Mutations in a minibinder against an MmcQ/YjbR family protein

The target is an MmcQ/YjbR family DNA-binding protein from Caulobacteraceae.

Target sequence: MPVSPADARRLAAALPDVVDASSDRALNFQIDGKGFAWSWNERVHPKKPRVPRLDILAVRCPKDEKGPLQFANPEAFVQDPHYADYGAVVVRLDAIDEADLAELLAQGRESLLAAKRRPGGARTRRSPATR

Starting minibinder: DEILEILENLDPDEYEPEELYEILEYLVNEFEAEYGGKINSASFNRQIKYFRRMLRNILELILAGGSSEEIKELLKIFLKYFIKFVRRVLRRLA

Here is the predicted structure of the unmutated complex.
């Protein structure tokens, strides 16, 4: 069954301490005031700003896990060069099952929390979606 | 490490796809058995799940009579990612 944006919000809300900061136009799931999953911003026209998609979600993911994760379910993920060297994967909600999305969201949350515990402080990178 | 040495000397072109599949499945199981408890990390466990899912997908293609060339190519991609994963785990434990 395809996952709807409402399903994604329900799954994110099931995770501990997650705040659903979504709007009518864009999903945004946060922990400690920082986003770990957000609506992917599509480049529709090369000379215009990207626009958010409710049906495609970016989720934080450690860089070394992206290859194995995406190769294990290649039809679900979008390859966006904007994200090539960034710690996130881009998933189509209509191509991933609910159990896989739940696990993806959980690891996104864990990845953000782990980054806060690293030596050298919690330097947060700006999401490509905010450029 | 014996698993890494096997992986680094493995020539995929010397094996039929089914043989290569069985070798790689064995090595995933052995690597998890030897290092899973030592590393004890969520990231390790997630990556083992991803590798097992890759293998399940490849097995399904084998059983459906898929192209030997396509199956071999998928197994080579698996091997590339798995070698990197094994190296990272061993480096972390060193």
């Amino acid at each position: 069954m395809p996952v709807s944006p409402a399903d994604a919000r329900r799954l994110a809300a099931a995770l501990p301490d997650v705040v659903d900061a979504s709007s009518d136009r864009a999903l945004n799931f946060q922990i400690d005031g920082k986003g770990f999953a957000w609506s992917w911003n599509e480049r529709v026209h090369p000379k215009k700003p990207r626009v958010p998609r409710l049906d495609i979600l970016a989720v934080r993911c450690p860089k070394d896990e992206k290859g194995p994760l995406q190769f294990a379910n290649p039809e679900a993920f979008v390859q966006d060069p904007h994200y090539a060297d960034y710690g996130a994967v881009v998933v189509r909600l209509d191509a991933i099952d609910e159990a896989d999305l739940a696990e993806l969201l959980a690891q996104g949350r864990e990845s953000l929390l782990a980054a806060k515990r690293r030596p050298g402080g919690a330097r947060t990178r700006r999401s490509p979606a905010t450029r | 490490d014996e698993i890494l040495e096997i992986l680094e000397n493995l020539d995929p072109d010397e094996y039929e796809p089914e043989e290569l599949y069985e070798i790689l499945e064995y090595l995933v199981n052995e690597f998890e058995a030897e290092y899973g408890g030592k590393i004890n990390s969520a990231s390790f466990n997630r990556q083992i799940k991803y590798f097992r899912r890759m293998l399940r997908n490849i097995l399904e293609l084998i059983l459906a009579g898929g192209s030997s060339e396509e199956i071999k190519e998928l197994l080579k991609i698996f091997l590339k990612y798995f070698i990197k994963f094994v190296r990272r785990v061993l480096r972390r434990l060193a």

All structures and binding effects described here were predicted by computer, and none was measured in the laboratory.

1. S67A/R88N was predicted to bind more tightly than the starting design and became the incumbent. Binder position 67, in a loop, had no lasting contact with the target as serine or alanine. Arg88, on binder helix 4, had packed against the target's Asp64, formed a salt bridge with it and hydrogen-bonded to its backbone, whereas Asn88 only grazed it. These contacts did not explain the gain, and neither mutation could be credited alone.

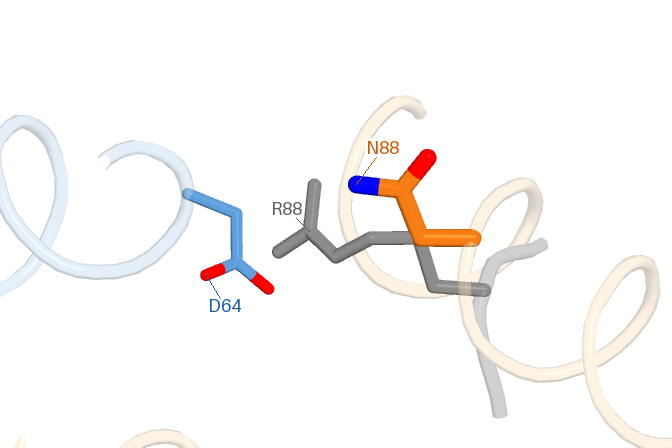
R88N beside the target's Asp64, with the old side chain gray, the new one orange and target residues blue. In every panel, a dashed line is a polar contact in that particular model; a bond that most other predictions lack is treated as absent in the text.

2. S43R/R53H was predicted to bind far more weakly than the incumbent. On binder helix 3, Ser43 had hydrogen-bonded to the target's Glu65. Arg53 had lain against the target's Ala72 and Asn73, hydrogen-bonded to the Ala72 backbone and formed a salt bridge with Asp100. Histidine is shorter and usually uncharged, so it may have been a poor substitute, but the variant could not be placed reliably on the target.

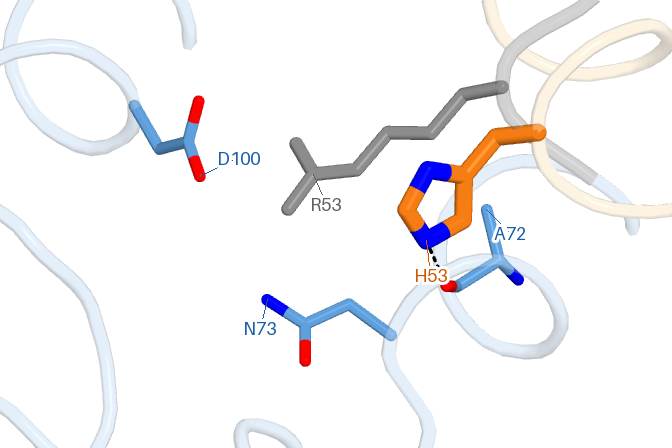
R53H with the target's Ala72, Asn73 and Asp100.

3. For S43P/Y50F, the prediction was much weaker binding, with no dependable model of the complex. Tyr50, on binder helix 3, had packed against the target's Pro68 and Leu69, and phenylalanine kept its ring while dropping the hydroxyl. Proline removed the Ser43 hydroxyl that bonded to the target's Glu65 and could also have distorted the helix. Either mutation might have been responsible.

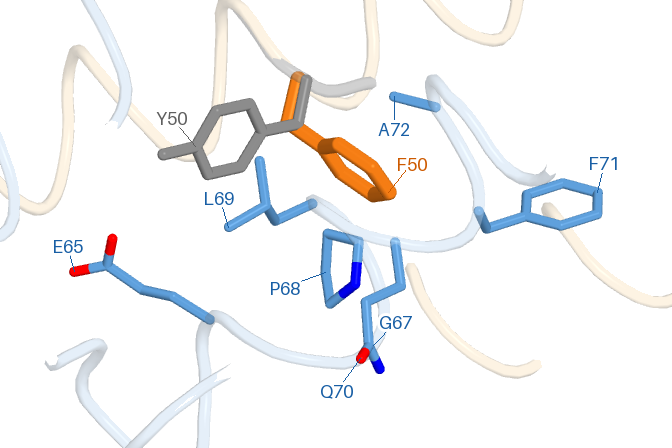
Y50F, overlaid on the incumbent's pose, near target residues including Pro68 and Leu69.

4. Y50W alone was predicted to bind far more weakly. Tryptophan is aromatic too, but its fused rings are broader than tyrosine's and may not have fitted against the target's Pro68 and Leu69. The new contacts were too uncertain to read, though this time the loss could be assigned to position 50.

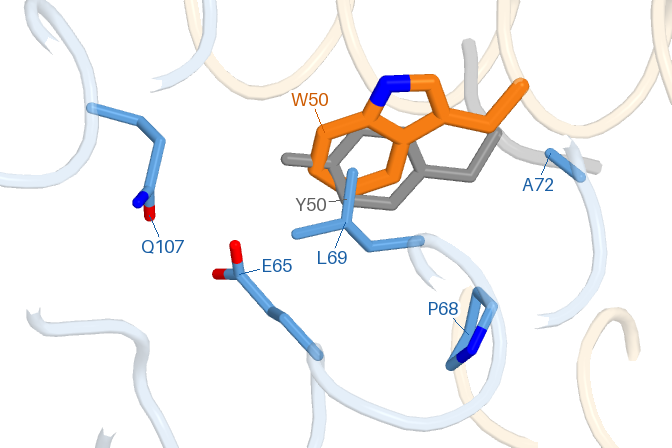
Y50W with the target's Glu65, Pro68, Leu69, Ala72 and Gln107.

5. Much weaker binding was also predicted for Y50N/N57S, whose position on the target was uncertain. A small polar asparagine offered little nonpolar surface for the target's Pro68 and Leu69. Further along binder helix 3, Asn57 had hydrogen-bonded to the backbone of the target's Ala72, which the shorter serine might have struggled to reach.

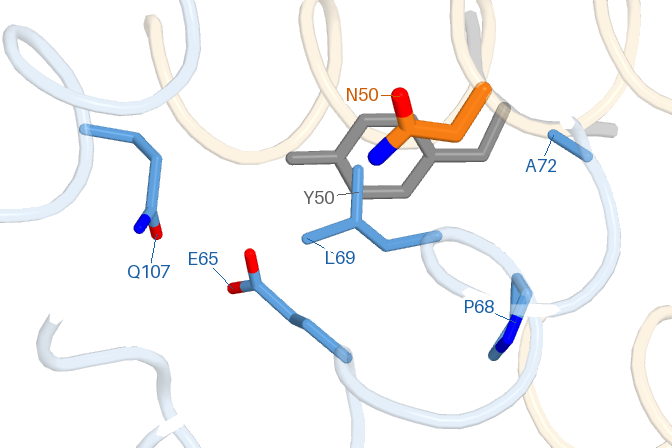
Y50N near the target's Pro68, Leu69 and neighboring residues.

6. R46T/I77M was predicted to bind far more weakly, in a shifted pose. Arg46, on binder helix 3, had formed a salt bridge with the target's Glu65 and packed against Gln107; threonine kept only the packing. Met77, on helix 4, touched the target's Phe71 as isoleucine had. The binder's Ala42 met the target's Gln107, and its backbone at 42 and 43 hydrogen-bonded to Glu110. However, binder Arg53 lost its bond to Ala72 and its contact with Asn73, and binder Arg92 lost a salt bridge to Asp64.

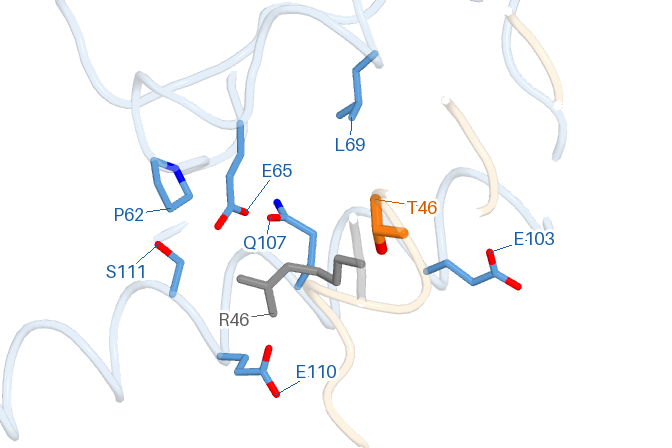
R46T among target residues including Glu65, Gln107 and Glu110.

7. With Y81K, the binder was predicted to bind far more weakly and had no trustworthy pose. Tyr81, on binder helix 4, had covered the target's Gly67, Pro68 and Phe71. A flat ring suits such an uncharged patch, and a flexible, charged lysine probably could not cover it as well.

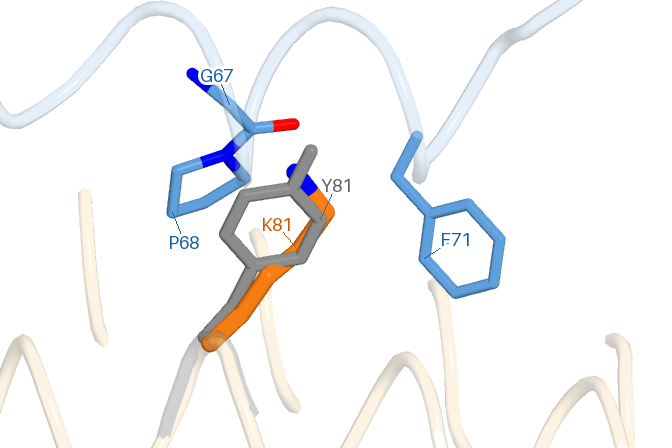
Y81K, overlaid on the incumbent's pose, with the target's Gly67, Pro68 and Phe71.

8. R46N was predicted to bind more weakly. Asparagine still touched the target's Gln107 but lost the salt bridge to Glu65. The pose moved much as in variant 6: binder Ala42 gained contacts with the target's Ala106, Gln107 and Glu110, while binder Arg53 left Ala72 and Asn73. The similar shifts suggested that the long, positive Arg46 helped hold helix 3 in place.

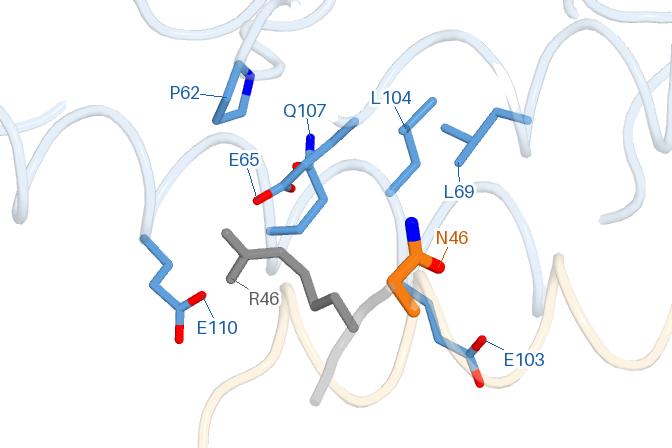
R46N among target residues including Glu65, Gln107 and Glu110.

9. F78A was predicted to bind more tightly and was carried forward, joining S67A/R88N in the incumbent. Position 78, on binder helix 4, made only glancing contact with the target's Phe71 before and after. Elsewhere, binder Arg46 regained a salt bridge to the target's Glu110 that the starting design had made. Removing a bulky ring may have let the helices settle differently, but the local contacts gave no explanation.

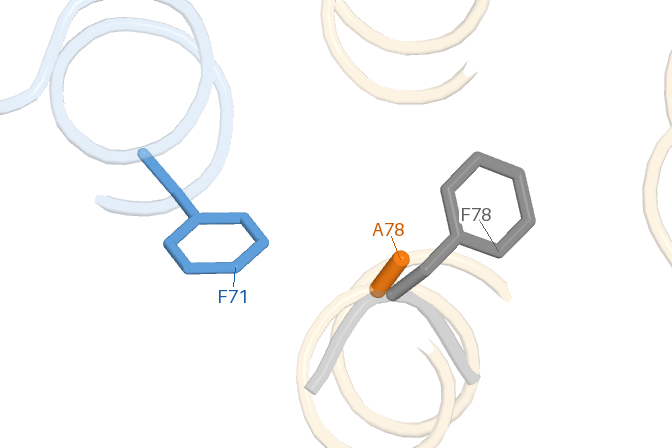
F78A beside the target's Phe71.

10. R46K/I77L was predicted to bind far more weakly than the new incumbent, and no reliable complex emerged. Lysine kept the charge but lacked the broad guanidinium group with which binder Arg46 had engaged the target's Glu65 and Glu110. Leucine moved the branch point of the side chain that had packed on the target's Phe71. Both mutations were chemically conservative, and their effects could not be separated.

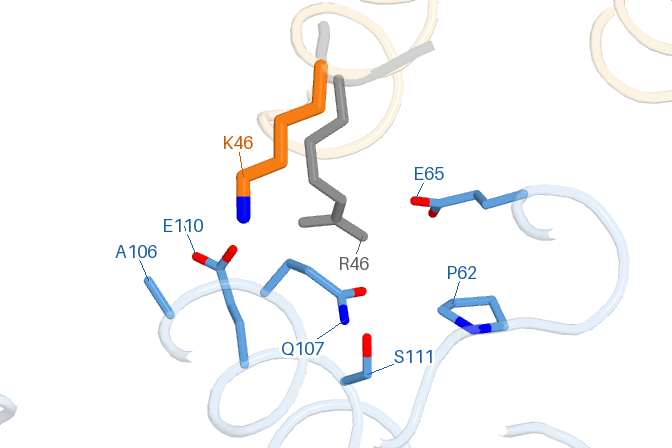
R46K, overlaid on the incumbent's pose, near target residues including Glu65, Gln107 and Glu110.

11. The prediction for R53H/Y81I was a large drop in binding, again without a well-defined pose. Histidine was unlikely to preserve the salt bridge from binder Arg53 to the target's Asp100. Isoleucine kept position 81 hydrophobic but lacked the flat face that tyrosine had laid over the target's Gly67, Pro68 and Phe71. Either loss could have mattered.

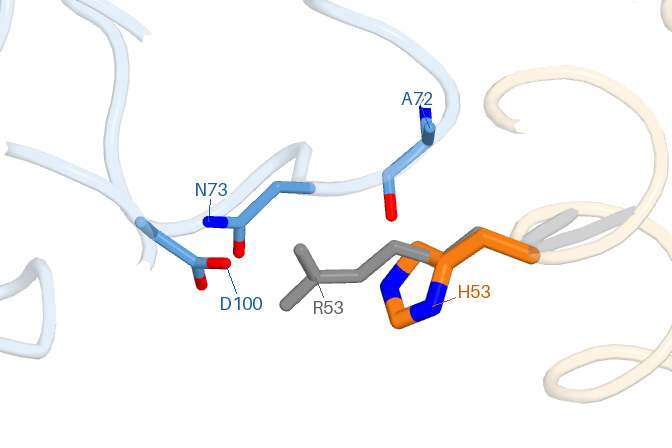
R53H, overlaid on the incumbent's pose, with the target's Ala72, Asn73 and Asp100.

12. R53L/M54F was predicted to bind much more weakly and could not be positioned with any certainty. Leucine could make neither of the polar links from binder Arg53 to the target's Ala72 and Asp100. Met54, also on helix 3, had nestled against the target's Pro68, Phe71 and Ala72, where a rigid phenylalanine ring may have been too bulky.

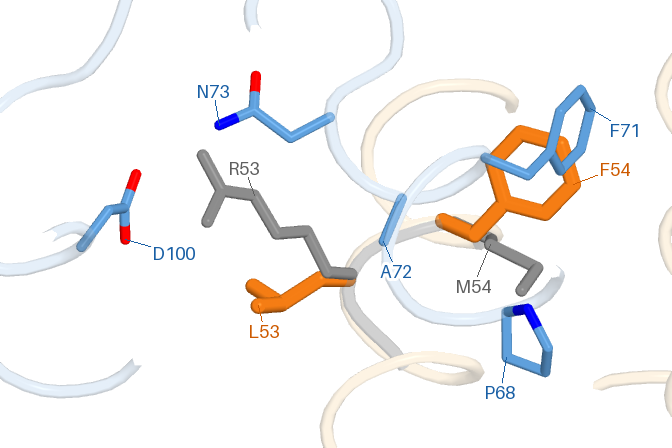
R53L/M54F, overlaid on the incumbent's pose, with the target's Pro68, Phe71, Ala72, Asn73 and Asp100.

13. A42G/Y50V gave far weaker predicted binding. Binder Ala42 had only brushed the target's Glu110, and glycine made no lasting contact. Val50 still packed on the target's Pro68 and Leu69, though with a smaller side chain than tyrosine. Binder Asn88 gained a hydrogen bond to the target's Asp64, while binder Arg46 lost its salt bridge to Glu65. That loss, poorer filling at 50 or a glycine-loosened helix could each have contributed.

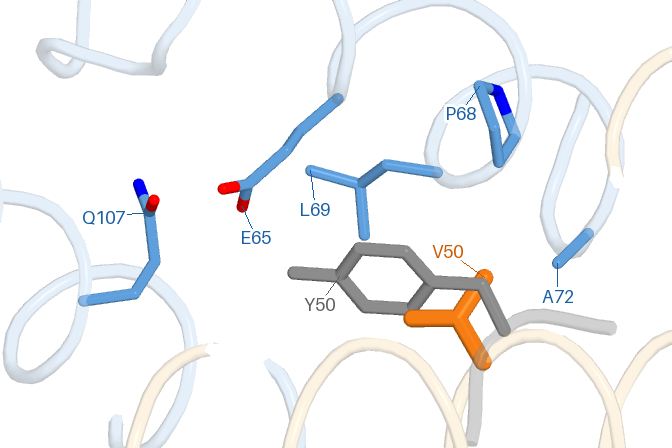
Y50V near the target's Pro68, Leu69 and neighboring residues.

14. M54I/I71V was predicted to bind more tightly, and both mutations were added to the incumbent. Binder Ile54 packed against the same target residues as methionine had: Pro68, Phe71 and Ala72. Binder position 71, on helix 4, had no persistent target contact with either side chain. The less flexible isoleucine may have fitted the patch at a lower entropic cost, but the contacts were unchanged and neither mutation was tested alone.

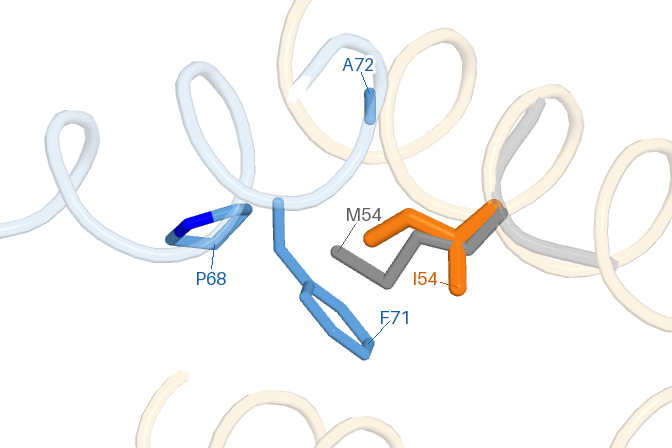
M54I against the target's Pro68, Phe71 and Ala72.

15. On its own, S43R was predicted to bind more weakly than this incumbent. In place of serine's hydrogen bond to the target's Glu65, arginine packed on Pro62 and Glu65 and formed salt bridges with Asp64 and Glu65. Meanwhile, binder Gln47 lost a hydrogen bond to Asp64. The arginine may have displaced it, and exposed salt bridges often repay little of the cost of ordering a long side chain.

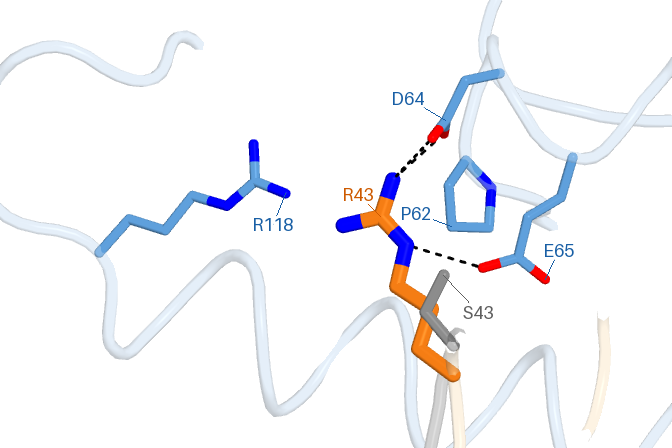
S43R with the target's Pro62, Asp64, Glu65 and Arg118.

16. S43R/L74A was likewise predicted to bind more weakly. Binder Arg43 made the same contacts as in variant 15, and binder Gln47 again lost its bond to the target's Asp64. On helix 4, Leu74 had packed on the target's Phe71, which alanine scarcely reached. Since S43R alone gave a similar result, it was probably enough to account for the decline.

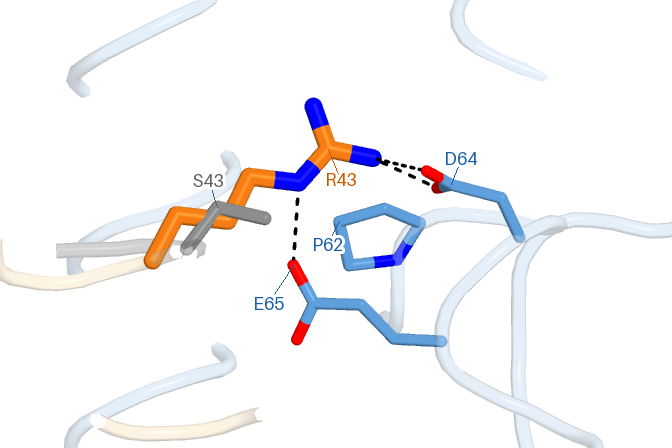
S43R with the target's Pro62, Asp64 and Glu65.

17. N40G/L74A was predicted to bind about as tightly as the incumbent, which stayed in place. Binder loop position 40 had no stable target contact before or after, and Ala74 again gave up most of the packing on the target's Phe71. Together with variant 16, this suggested that Leu74 contributed little, although compensation by Gly40 could not be excluded.

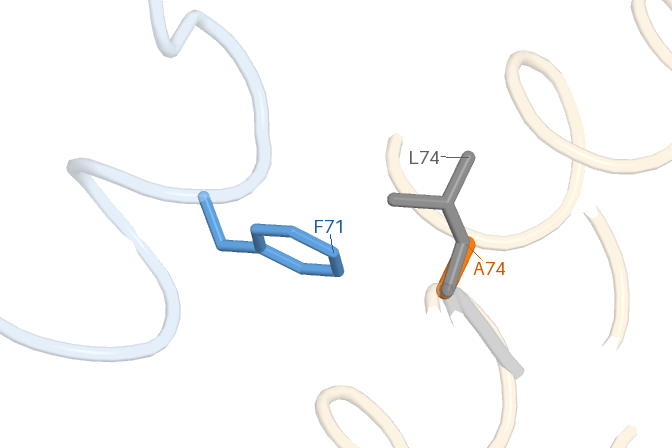
L74A beside the target's Phe71.

18. For A78L/Y81R, binding was predicted to be far weaker, and the arrangement of the complex was unresolved. Leucine restored bulk at binder position 78, where alanine had hardly touched the target's Phe71. Arginine put a charge where binder Tyr81 had covered the target's Gly67, Pro68 and Phe71. The result echoed Y81K, though Leu78 may have shared the blame.

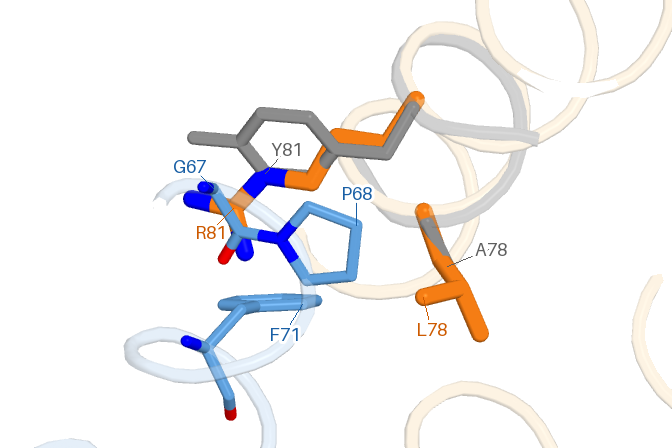
A78L/Y81R, overlaid on the incumbent's pose, with the target's Gly67, Pro68 and Phe71.

19. N57K/N88R was predicted to bind far more weakly. Binder Lys57 packed on the target's Ala72 but lost asparagine's hydrogen bond to its backbone. Binder Arg88 recovered its original packing and salt bridge with the target's Asp64. The lost backbone bond was a plausible cause, but the pair also reversed a mutation from variant 1, so Lys57 could not be held solely responsible.

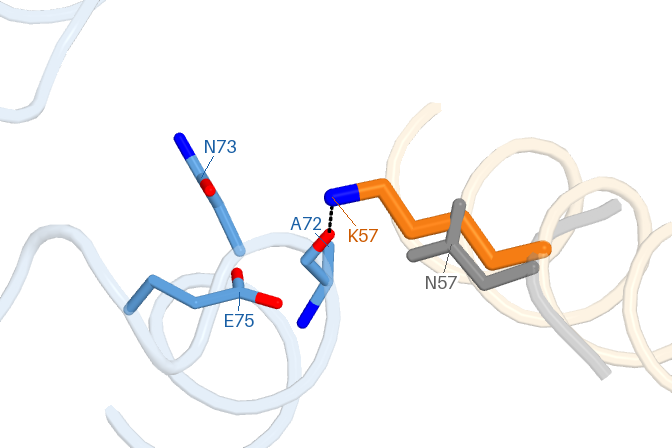
N57K with the target's Ala72, Asn73 and Glu75.

The best design overall was variant 14, which carried M54I/S67A/I71V/F78A/R88N and was predicted to bind far more tightly than the starting design, with a confidently modelled interface.

Final sequence: DEILEILENLDPDEYEPEELYEILEYLVNEFEAEYGGKINSASFNRQIKYFRRILRNILELILAGGASEEVKELLKIALKYFIKFVRNVLRRLA

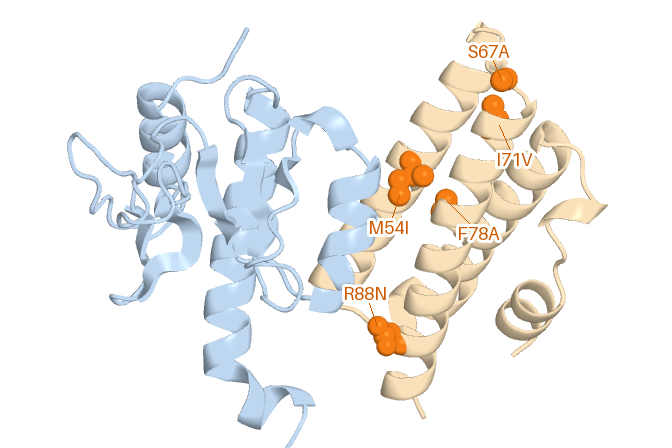
The final complex, with the target pale blue, the binder pale orange and side chains that differ from the start as orange spheres.

The predictions favored a binder that covered the target's Gly67, Pro68, Leu69, Phe71 and Ala72 with well-fitted, uncharged side chains. That meant tyrosine at binder positions 50 and 81 and an aliphatic residue such as isoleucine at 54, supported by Phe51 and Ile77. Every variant that replaced either tyrosine was predicted to bind far more weakly, including Y50W and Y81K alone. Leu74 seemed dispensable, and alanine was preferred to phenylalanine at 78.

Around that patch, the predictions favored Arg46 reaching the target's Glu65, a small polar Ser43 beside it, Arg53 pairing with the target's Asp100, and Asn57 bonding to the Ala72 backbone. The evidence for Arg53 and Asn57 came only from paired mutations. In the final model, binder Gln47 and Arg92 also engaged the target's Asp64, and binder Lys49 paired with Glu103. The changes to avoid, on these predictions, were replacing the tyrosines, shortening Arg46, and adding arginine at 43 simply because acidic residues lay nearby.